Designing a Minibinder Against YfaZ

A surface of β-strands bearing leucines and phenylalanines poses a problem of fit: a binder must cover broad, oily patches while accommodating the polar groups beside them. Here the surface belongs to YfaZ from Acidihalobacter, and the binder is a helical protein of 68 residues.

Target sequence: MRLSIIAGTVLLAASSAAMANGLDFQLSNKTAQLTFLTDSGLLGYSGAQLSFGGFTNSNNDYMGEVGLLVQGIPAGRSPLTFGLGVNAYAAHIHQWQDNVQALAISGLAKYTIPNRMPMAVVLDAHYAPEITTFSSGKSFTDVGLNYQIEVTPGATAYAGYRLLQTNVKNHGEYNLDDGFHVGIRLAF

Starting binder: GRKLSSEELRELIEVADRLEKSGKGSSPIRLLKKLLEIVLKYKESDDNNFFSFMFESIEAFKDAFAAD

Structure prediction before any mutation:
Amino acid sequence: MRLSIIAGTVLLAASSAAMANGLDFQLSNKTAQLTFLTDSGLLGYSGAQLSFGGFTNSNNDYMGEVGLLVQGIPAGRSPLTFGLGVNAYAAHIHQWQDNVQALAISGLAKYTIPNRMPMAVVLDAHYAPEITTFSSGKSFTDVGLNYQIEVTPGATAYAGYRLLQTNVKNHGEYNLDDGFHVGIRLAF
Amino acid sequence: GRKLSSEELRELIEVADRLEKSGKGSSPIRLLKKLLEIVLKYKESDDNNFFSFMFESIEAFKDAFAAD
């Protein structure tokens, strides 16, 4: 048995380990989103984070999203965590009765602040170019910057900013979200 | 990862309950308390099912905003 086979076995076992289930609740004066998180084993492939989200805003728009994200630490003991994935969006813009669907590439960067409090800054970015944006949409952008603190193991509070934007045929740039929010994420 | 224990969930529910009853009973705090209760129910259920948990959480979310 060569070392490479043992290393491969350990990697496969680690990549097949179930991710914790989660619930994320995000709120601002104009928006609300509820997101469920689970291991990708629900789809038959363990080791990625599967997410299902529902969003609404004060304009009576609503949006659903489904995402798949893989995260890792590039240096093993680095304060940085990177993620790569995909997100699918389906939005309804009430003002124009327009529908937008999009398939986005997702990226995440997390900097864990080295102090006594388990704090981090998280940047997440999702972009769907015109070729993967459908119906009334011409592109789809979802960017967040969040400061988070783990209040207790498995409960994280955060505050940040989100730009959730689509270019709509015949109406131009439309912001579903463009503001500051607070939220909590539970792992269980 | 780190996971919430049932005991930690009960503590969070008690904090949310005290916030609700202190005269600051806003719709977001009441929803958060309900969501925590659903999470605890899921974690302690013998027949826990992620889809049942999701649908119950969605129903609580809809009820909180329909009351407006």
């Amino acid at each position: 048995m060569r070392l490479s086979i043992i290393a491969g076995t350990v990697l496969l076992a680690a990549s097949s380990a179930a991710m914790a289930n989660g619930l994320d609740f995000q709120l601002s004066n104009k928006t609300a989103q509820l997101t469920f998180l689970t291991d990708s084993g629900l789809l038959g492939y363990s080791g990625a984070q599967l997410s299902f989200g529902g969003f609404t805003n004060s304009n009576n728009d609503y949006m659903g999203e489904v995402g798949l994200l893989v995260q890792g630490i590039p240096a093993g003991r680095s304060p940085l965590t990177f993620g790569l994935g995909v997100n699918a969006y389906a939005a309804h813009i009430h003002q124009w009765q327009d529908n937008v669907q999009a398939l986005a590439i997702s990226g995440l960067a997390k900097y864990t602040i080295p102090n006594r409090m388990p704090m981090a800054v998280v940047l997440d970015a999702h972009y769907a170019p015109e070729i993967t944006t459908f119906s009334s949409g011409k592109s789809f952008t979802d960017v967040g910057l969040n400061y988070q603190i783990e209040v207790t193991p498995g409960a994280t509070a955060y505050a940040g900013y989100r730009l959730l934007q689509t270019n709509v045929k015949n109406h131009g740039e439309y912001n579903l979200d463009d503001g500051f929010h607070v939220g909590i994420r539970l792992a269980f | 990862g780190r996971k919430l224990s049932s005991e930690e969930l009960r503590e969070l529910i008690e904090v949310a309950d005290r916030l609700e009853k202190s005269g600051k009973g806003s719709s977001p705090i009441r929803l958060l308390k309900k969501l925590l209760e659903i999470v605890l129910k899921y974690k302690e259920s013998d027949d826990n099912n992620f889809f049942s948990f999701m649908f119950e959480s969605i129903e609580a979310f809809k009820d909180a905003f329909a009351a407006d």

The starting binder lays its second and third helices across the target's strands, and its N-terminal loop runs beside the target's C-terminus. All structures are computed, and every effect on binding is a judgment drawn from the modelled interface rather than a measurement. Each round makes one or two substitutions in the best design so far, called the reference, and is compared with it.

1. On this prediction, changing binder leucine 36 to valine and tyrosine 42 to glutamate would make binding weaker. In the reference, these helix 2 residues both touch the target: Leu36 rests on target Leu186, while Tyr42 hydrogen-bonds to target Asn21 and lies against Phe188. The variant cannot be placed reliably, so its contacts are unknown. Lost nonpolar surface is a plausible cause, but neither substitution can be singled out. Both are discarded.

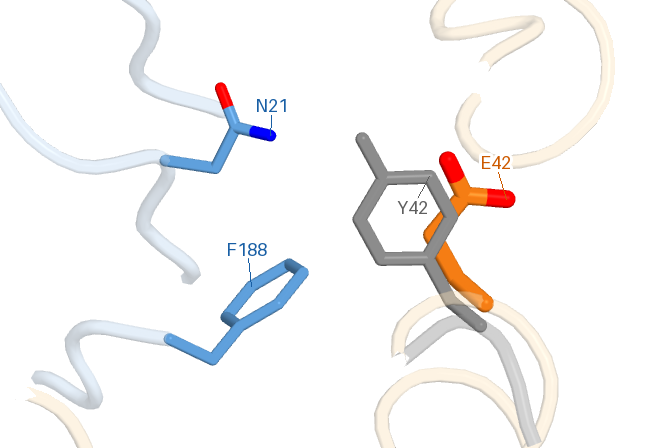
Binder tyrosine 42 to glutamate, with the old side chain in gray, the new one in orange, and target Asn21 and Phe188 in blue. Here and below, any dashes link polar atoms that lie close in one sampled model; the description keeps to bonds found in a majority of the models.

2. Changing phenylalanine 51 to leucine, in helix 3, has essentially no effect on predicted binding. The phenyl ring touches target Leu42, whereas the smaller leucine finds no lasting partner. That contact therefore appears to contribute little. The starting design remains the reference.

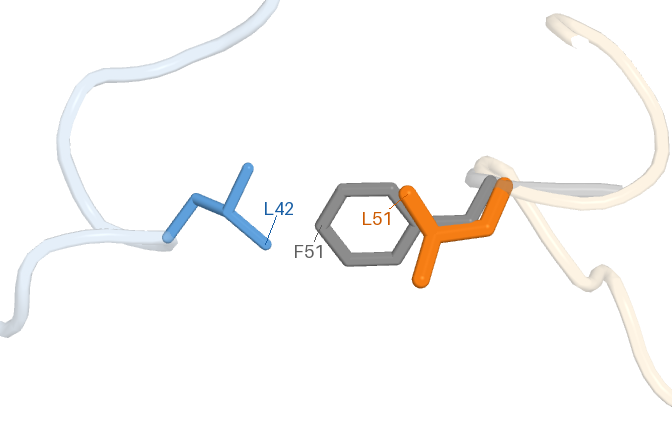
Phenylalanine 51 to leucine, beside target Leu42.

3. With lysine 3 to glutamine and phenylalanine 50 to arginine installed, the design is expected to prove a roughly equivalent binder. In the loop, Gln3 keeps lysine's contacts with target Ala20 and Phe188. In helix 3, Phe50 lies against target Asn21, Phe36 and Thr38; arginine keeps Asn21, gives up Phe36 and hydrogen-bonds to Thr38. Binder Arg2 also leaves target Pro153. The polar gain may offset the lost packing, and the reference is unchanged.

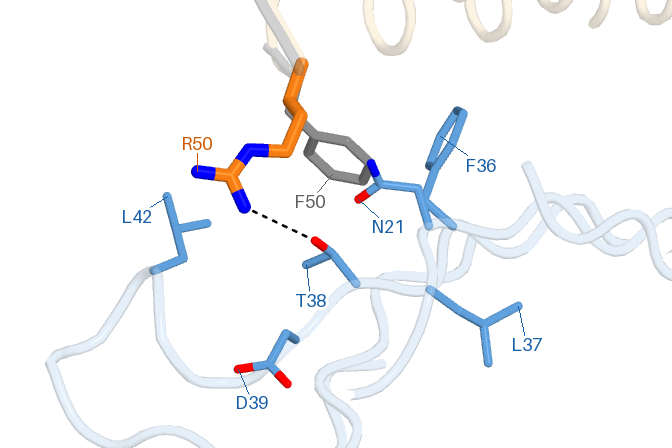
Phenylalanine 50 to arginine, near target Asn21, Phe36 and Thr38.

4. Predicted affinity for the lysine 3 to arginine variant goes up. Arginine touches the same target residues, Ala20 and Phe188, while binder Phe50 gains a contact with target Leu37. The flat guanidinium group retains the positive charge and may offer a broader packing surface, although the local contacts do not establish this. The Arg3 variant becomes the reference.

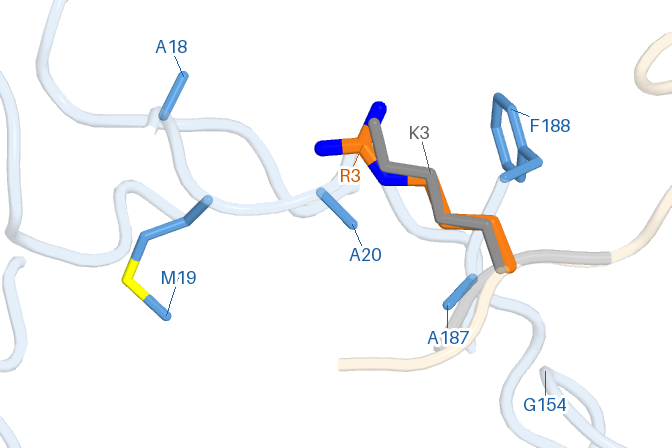
Lysine 3 to arginine, near target Ala20, Ala187 and Phe188.

5. If you change glycine 1 to glutamine and phenylalanine 65 to lysine, predicted binding to the target goes up. Gly1 has no stable partner, whereas Gln1 grazes target Ala18, Met19 and Ala20. In helix 3, position 65 exchanges target Ala32 for Thr56, whose partly polar side chain may suit lysine's flexible stem and charged tip. The gain belongs to the pair, and both substitutions enter the reference.

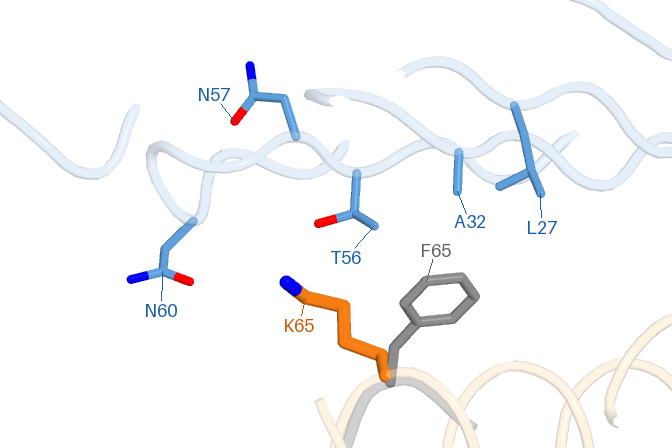
Phenylalanine 65 to lysine, near target Ala32, Thr56, Asn57 and Asn60.

6. On this prediction, changing lysine 65 to valine would leave binding about the same. Valine sits against target Thr56 just as lysine does, which suggests that this contact needs neither a positive charge nor a long side chain. The reference keeps Lys65.

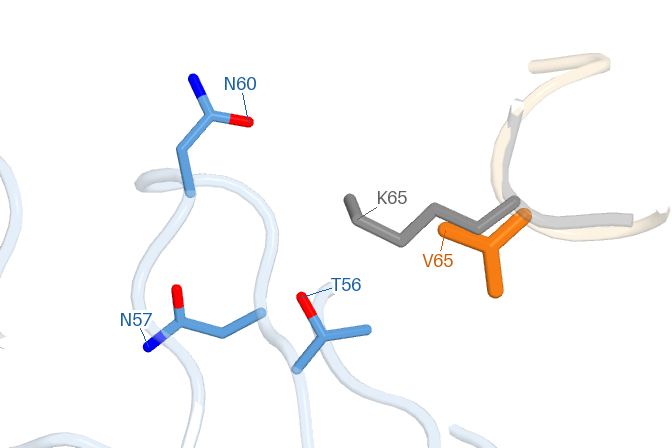
Lysine 65 to valine, beside target Thr56, Asn57 and Asn60.

7. Changing arginine 3 to glutamine and phenylalanine 53 to tryptophan greatly weakens predicted binding. Position 3 still meets target Ala20 and Phe188, and position 53, in helix 3, still meets target Leu23, Phe36 and Phe188. However, binder Phe50 loses target Asn21. The larger indole may crowd its neighbours, and removing arginine may undo the gain of round 4, but the two effects cannot be separated. Neither substitution is kept.

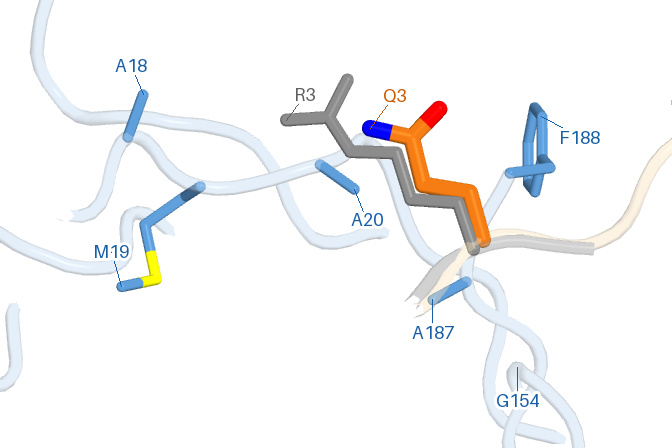
Arginine 3 to glutamine, near target Ala20 and Phe188.

8. With leucine 31 to tyrosine and lysine 65 to leucine installed, the design is expected to prove an inferior binder. In helix 2, Tyr31 preserves leucine's contact with target Phe25, while Leu65 no longer holds target Thr56. Since valine is tolerated at position 65, lost charge is an unlikely explanation. The missing contact or the bulkier ring at position 31 could be responsible. The reference stands.

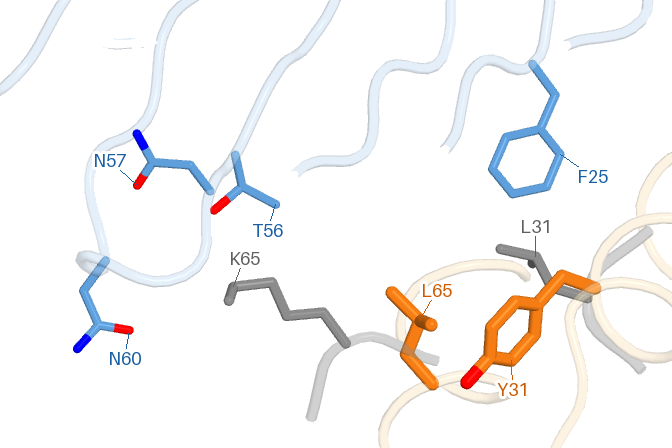
Leucine 31 to tyrosine and lysine 65 to leucine, with target Phe25 and Thr56.

9. Predicted affinity for the variant combining glutamine 1 to methionine with methionine 54 to isoleucine goes down sharply. Position 1 loses its light touch on target Ala18, Met19 and Ala20. In helix 3, Met54 spans target Phe36 and Phe52, but Ile54 reaches only Phe36. A flexible, unbranched methionine probably fits these two rings better than a shorter, β-branched residue, though either substitution may contribute to the loss. Both are dropped.

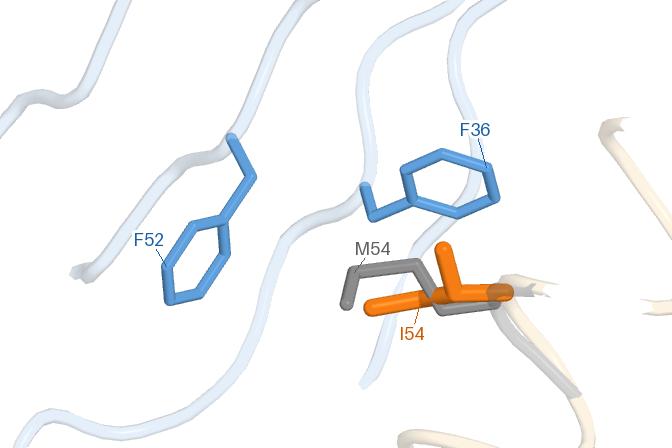
Methionine 54 to isoleucine, beside target Phe36 and Phe52.

10. If you change leucine 4 to valine and leucine 31 to arginine, computed binding falls steeply. Val4 retains the loop's backbone hydrogen bond to target Ala187 and its contact with Gly154, but trades target Ala155 and Leu186 for Phe188. Where Leu31 presses against target Phe25, Arg31 only skims Phe25 and Leu27. Shortening one hydrophobic side chain and putting a charge in place of another could each be costly. The reference keeps both leucines.

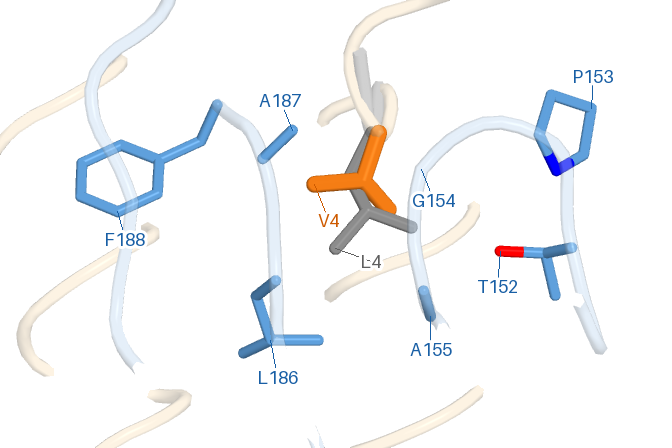
Leucine 4 to valine, near target Gly154, Ala155, Leu186, Ala187 and Phe188.

11. On this prediction, changing glutamine 1 to leucine and leucine 35 to alanine would make binding much weaker. Leu1 lacks glutamine's light contacts. In helix 2, Leu35 covers target Leu23, Phe25 and Leu34, of which alanine retains only Phe25. Binder Leu31, Phe61 and Lys65 also lose target Phe25, Ala32 and Thr56, respectively, although binder Leu32 gains target Ile184. Such scattered changes suggest that the helices shift around a gap, but position 1 may share the blame. The variant is set aside.

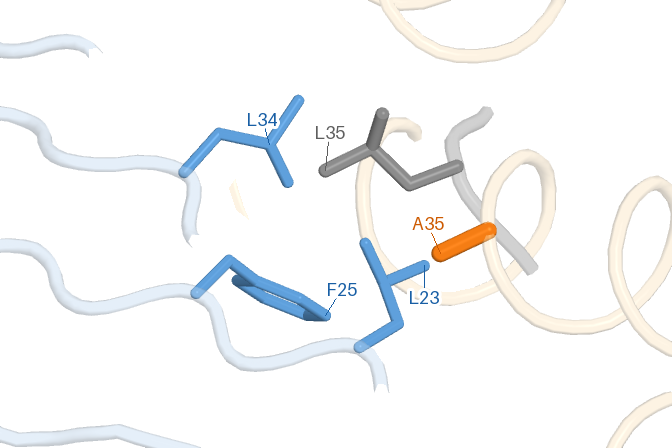
Leucine 35 to alanine, beside target Leu23, Phe25 and Leu34.

12. Changing tyrosine 42 to alanine weakens predicted binding. A methyl group cannot replace the hydrogen bond to target Asn21 and scarcely reaches Phe188, and binder Phe50 loses its own contact with Asn21. Tyrosine seems to suit this spot because it offers a hydroxyl to an amide and a ring to an aromatic neighbour, a reading consistent with round 1. Tyr42 stays.

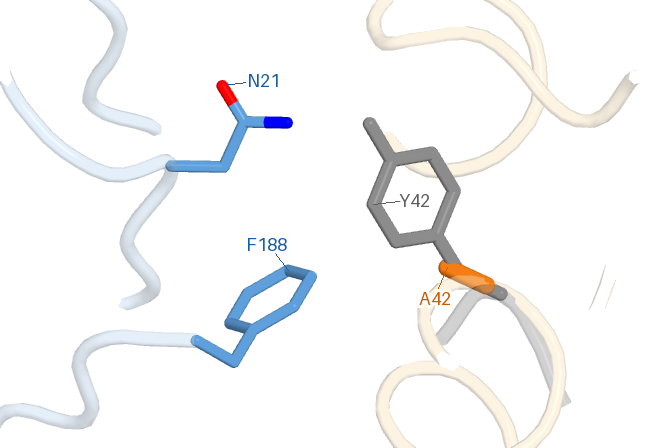
Tyrosine 42 to alanine, beside target Asn21 and Phe188.

13. With arginine 2 to isoleucine installed, the design is expected to prove a poorer binder. Either loop residue rests on target Pro153, so the contacts do not explain the difference. Arg2 forms a salt bridge with target Glu150 in the starting design, and some attraction may persist even though the reference lacks that bridge. Arg2 is retained.

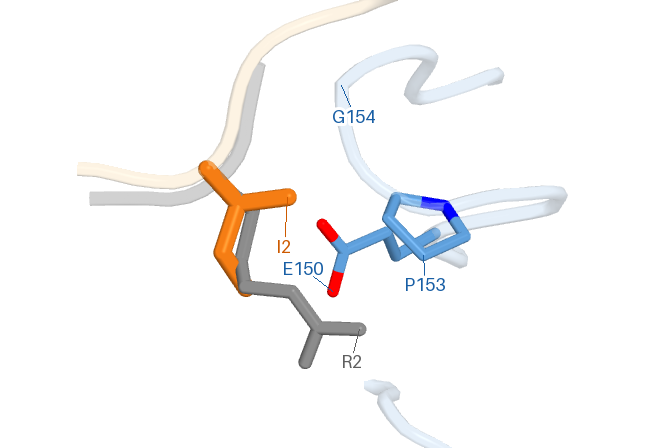
Arginine 2 to isoleucine, near target Glu150, Pro153 and Gly154.

14. Predicted affinity for the glutamine 1 to methionine variant goes down. Methionine settles on target Ala187 instead of brushing Ala18, Met19 and Ala20, a loop whose backbone may better suit glutamine's polar amide. The decline is smaller than in round 9, implying that Ile54 adds a penalty there. Gln1 remains in the reference.

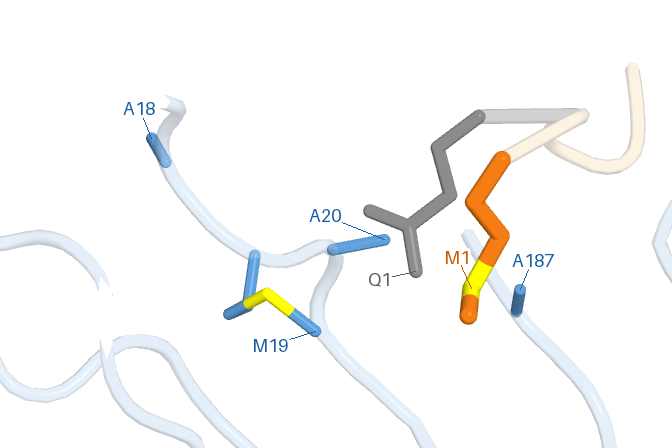
Glutamine 1 to methionine, near target Ala18, Met19, Ala20 and Ala187.

15. If you change binder leucine 36 to isoleucine, predicted binding goes up. The direct contact with target Leu186 becomes fainter, but binder Leu32, one helical turn away, gains target Ile184. Moving the side chain's branch may let helix 2 seat more favorably. That new contact also appears in round 11, so it is no guarantee of improvement. Ile36 is carried forward.

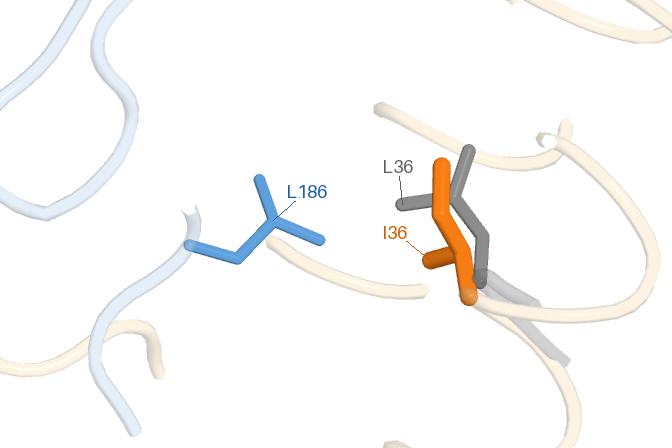
Leucine 36 to isoleucine, beside target Leu186.

The best design is that of round 15, which combines glycine 1 to glutamine, lysine 3 to arginine, leucine 36 to isoleucine and phenylalanine 65 to lysine. It is predicted to bind far better than the starting design, and its interface is modelled with confidence.

Final binder: QRRLSSEELRELIEVADRLEKSGKGSSPIRLLKKLIEIVLKYKESDDNNFFSFMFESIEAFKDAKAAD

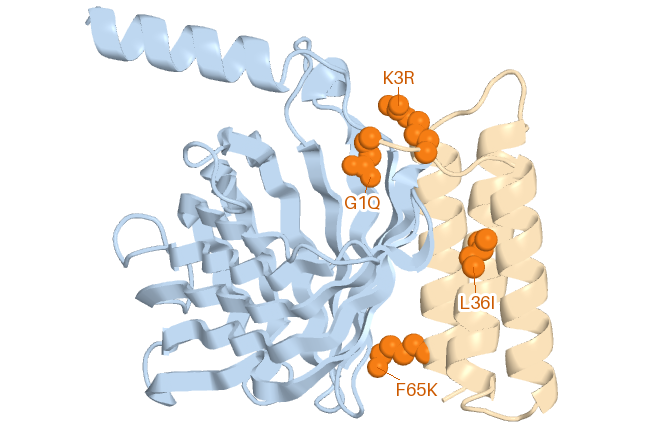
The final complex, with the target in pale blue, the binder in pale orange and the side chains that differ from the start as orange spheres.

Against this target, the predictions favor a closely fitted hydrophobic face. Binder Leu31, Leu35, Phe53 and Met54 cover target Leu23, Phe25, Leu34, Phe36, Phe52 and Phe188, supported by binder Leu32, Val39 and Phe61, which are untested. Leu4 adds packing and a backbone hydrogen bond to the target's last strand. The tested changes of size or charge among these residues all accompany weaker predicted binding, although each comes paired with another substitution.

Single substitutions give firmer guidance. The predictions favor glutamine at binder position 1, arginines at 2 and 3, isoleucine at 36 and a hydrogen-bonding tyrosine at 42, while positions 51 and 65, and perhaps 50, allow some variety. They argue against hydrophobic replacements at the first two positions, against removing the ring of Tyr42 and, more tentatively, against opening gaps or adding bulk or charge within the hydrophobic face.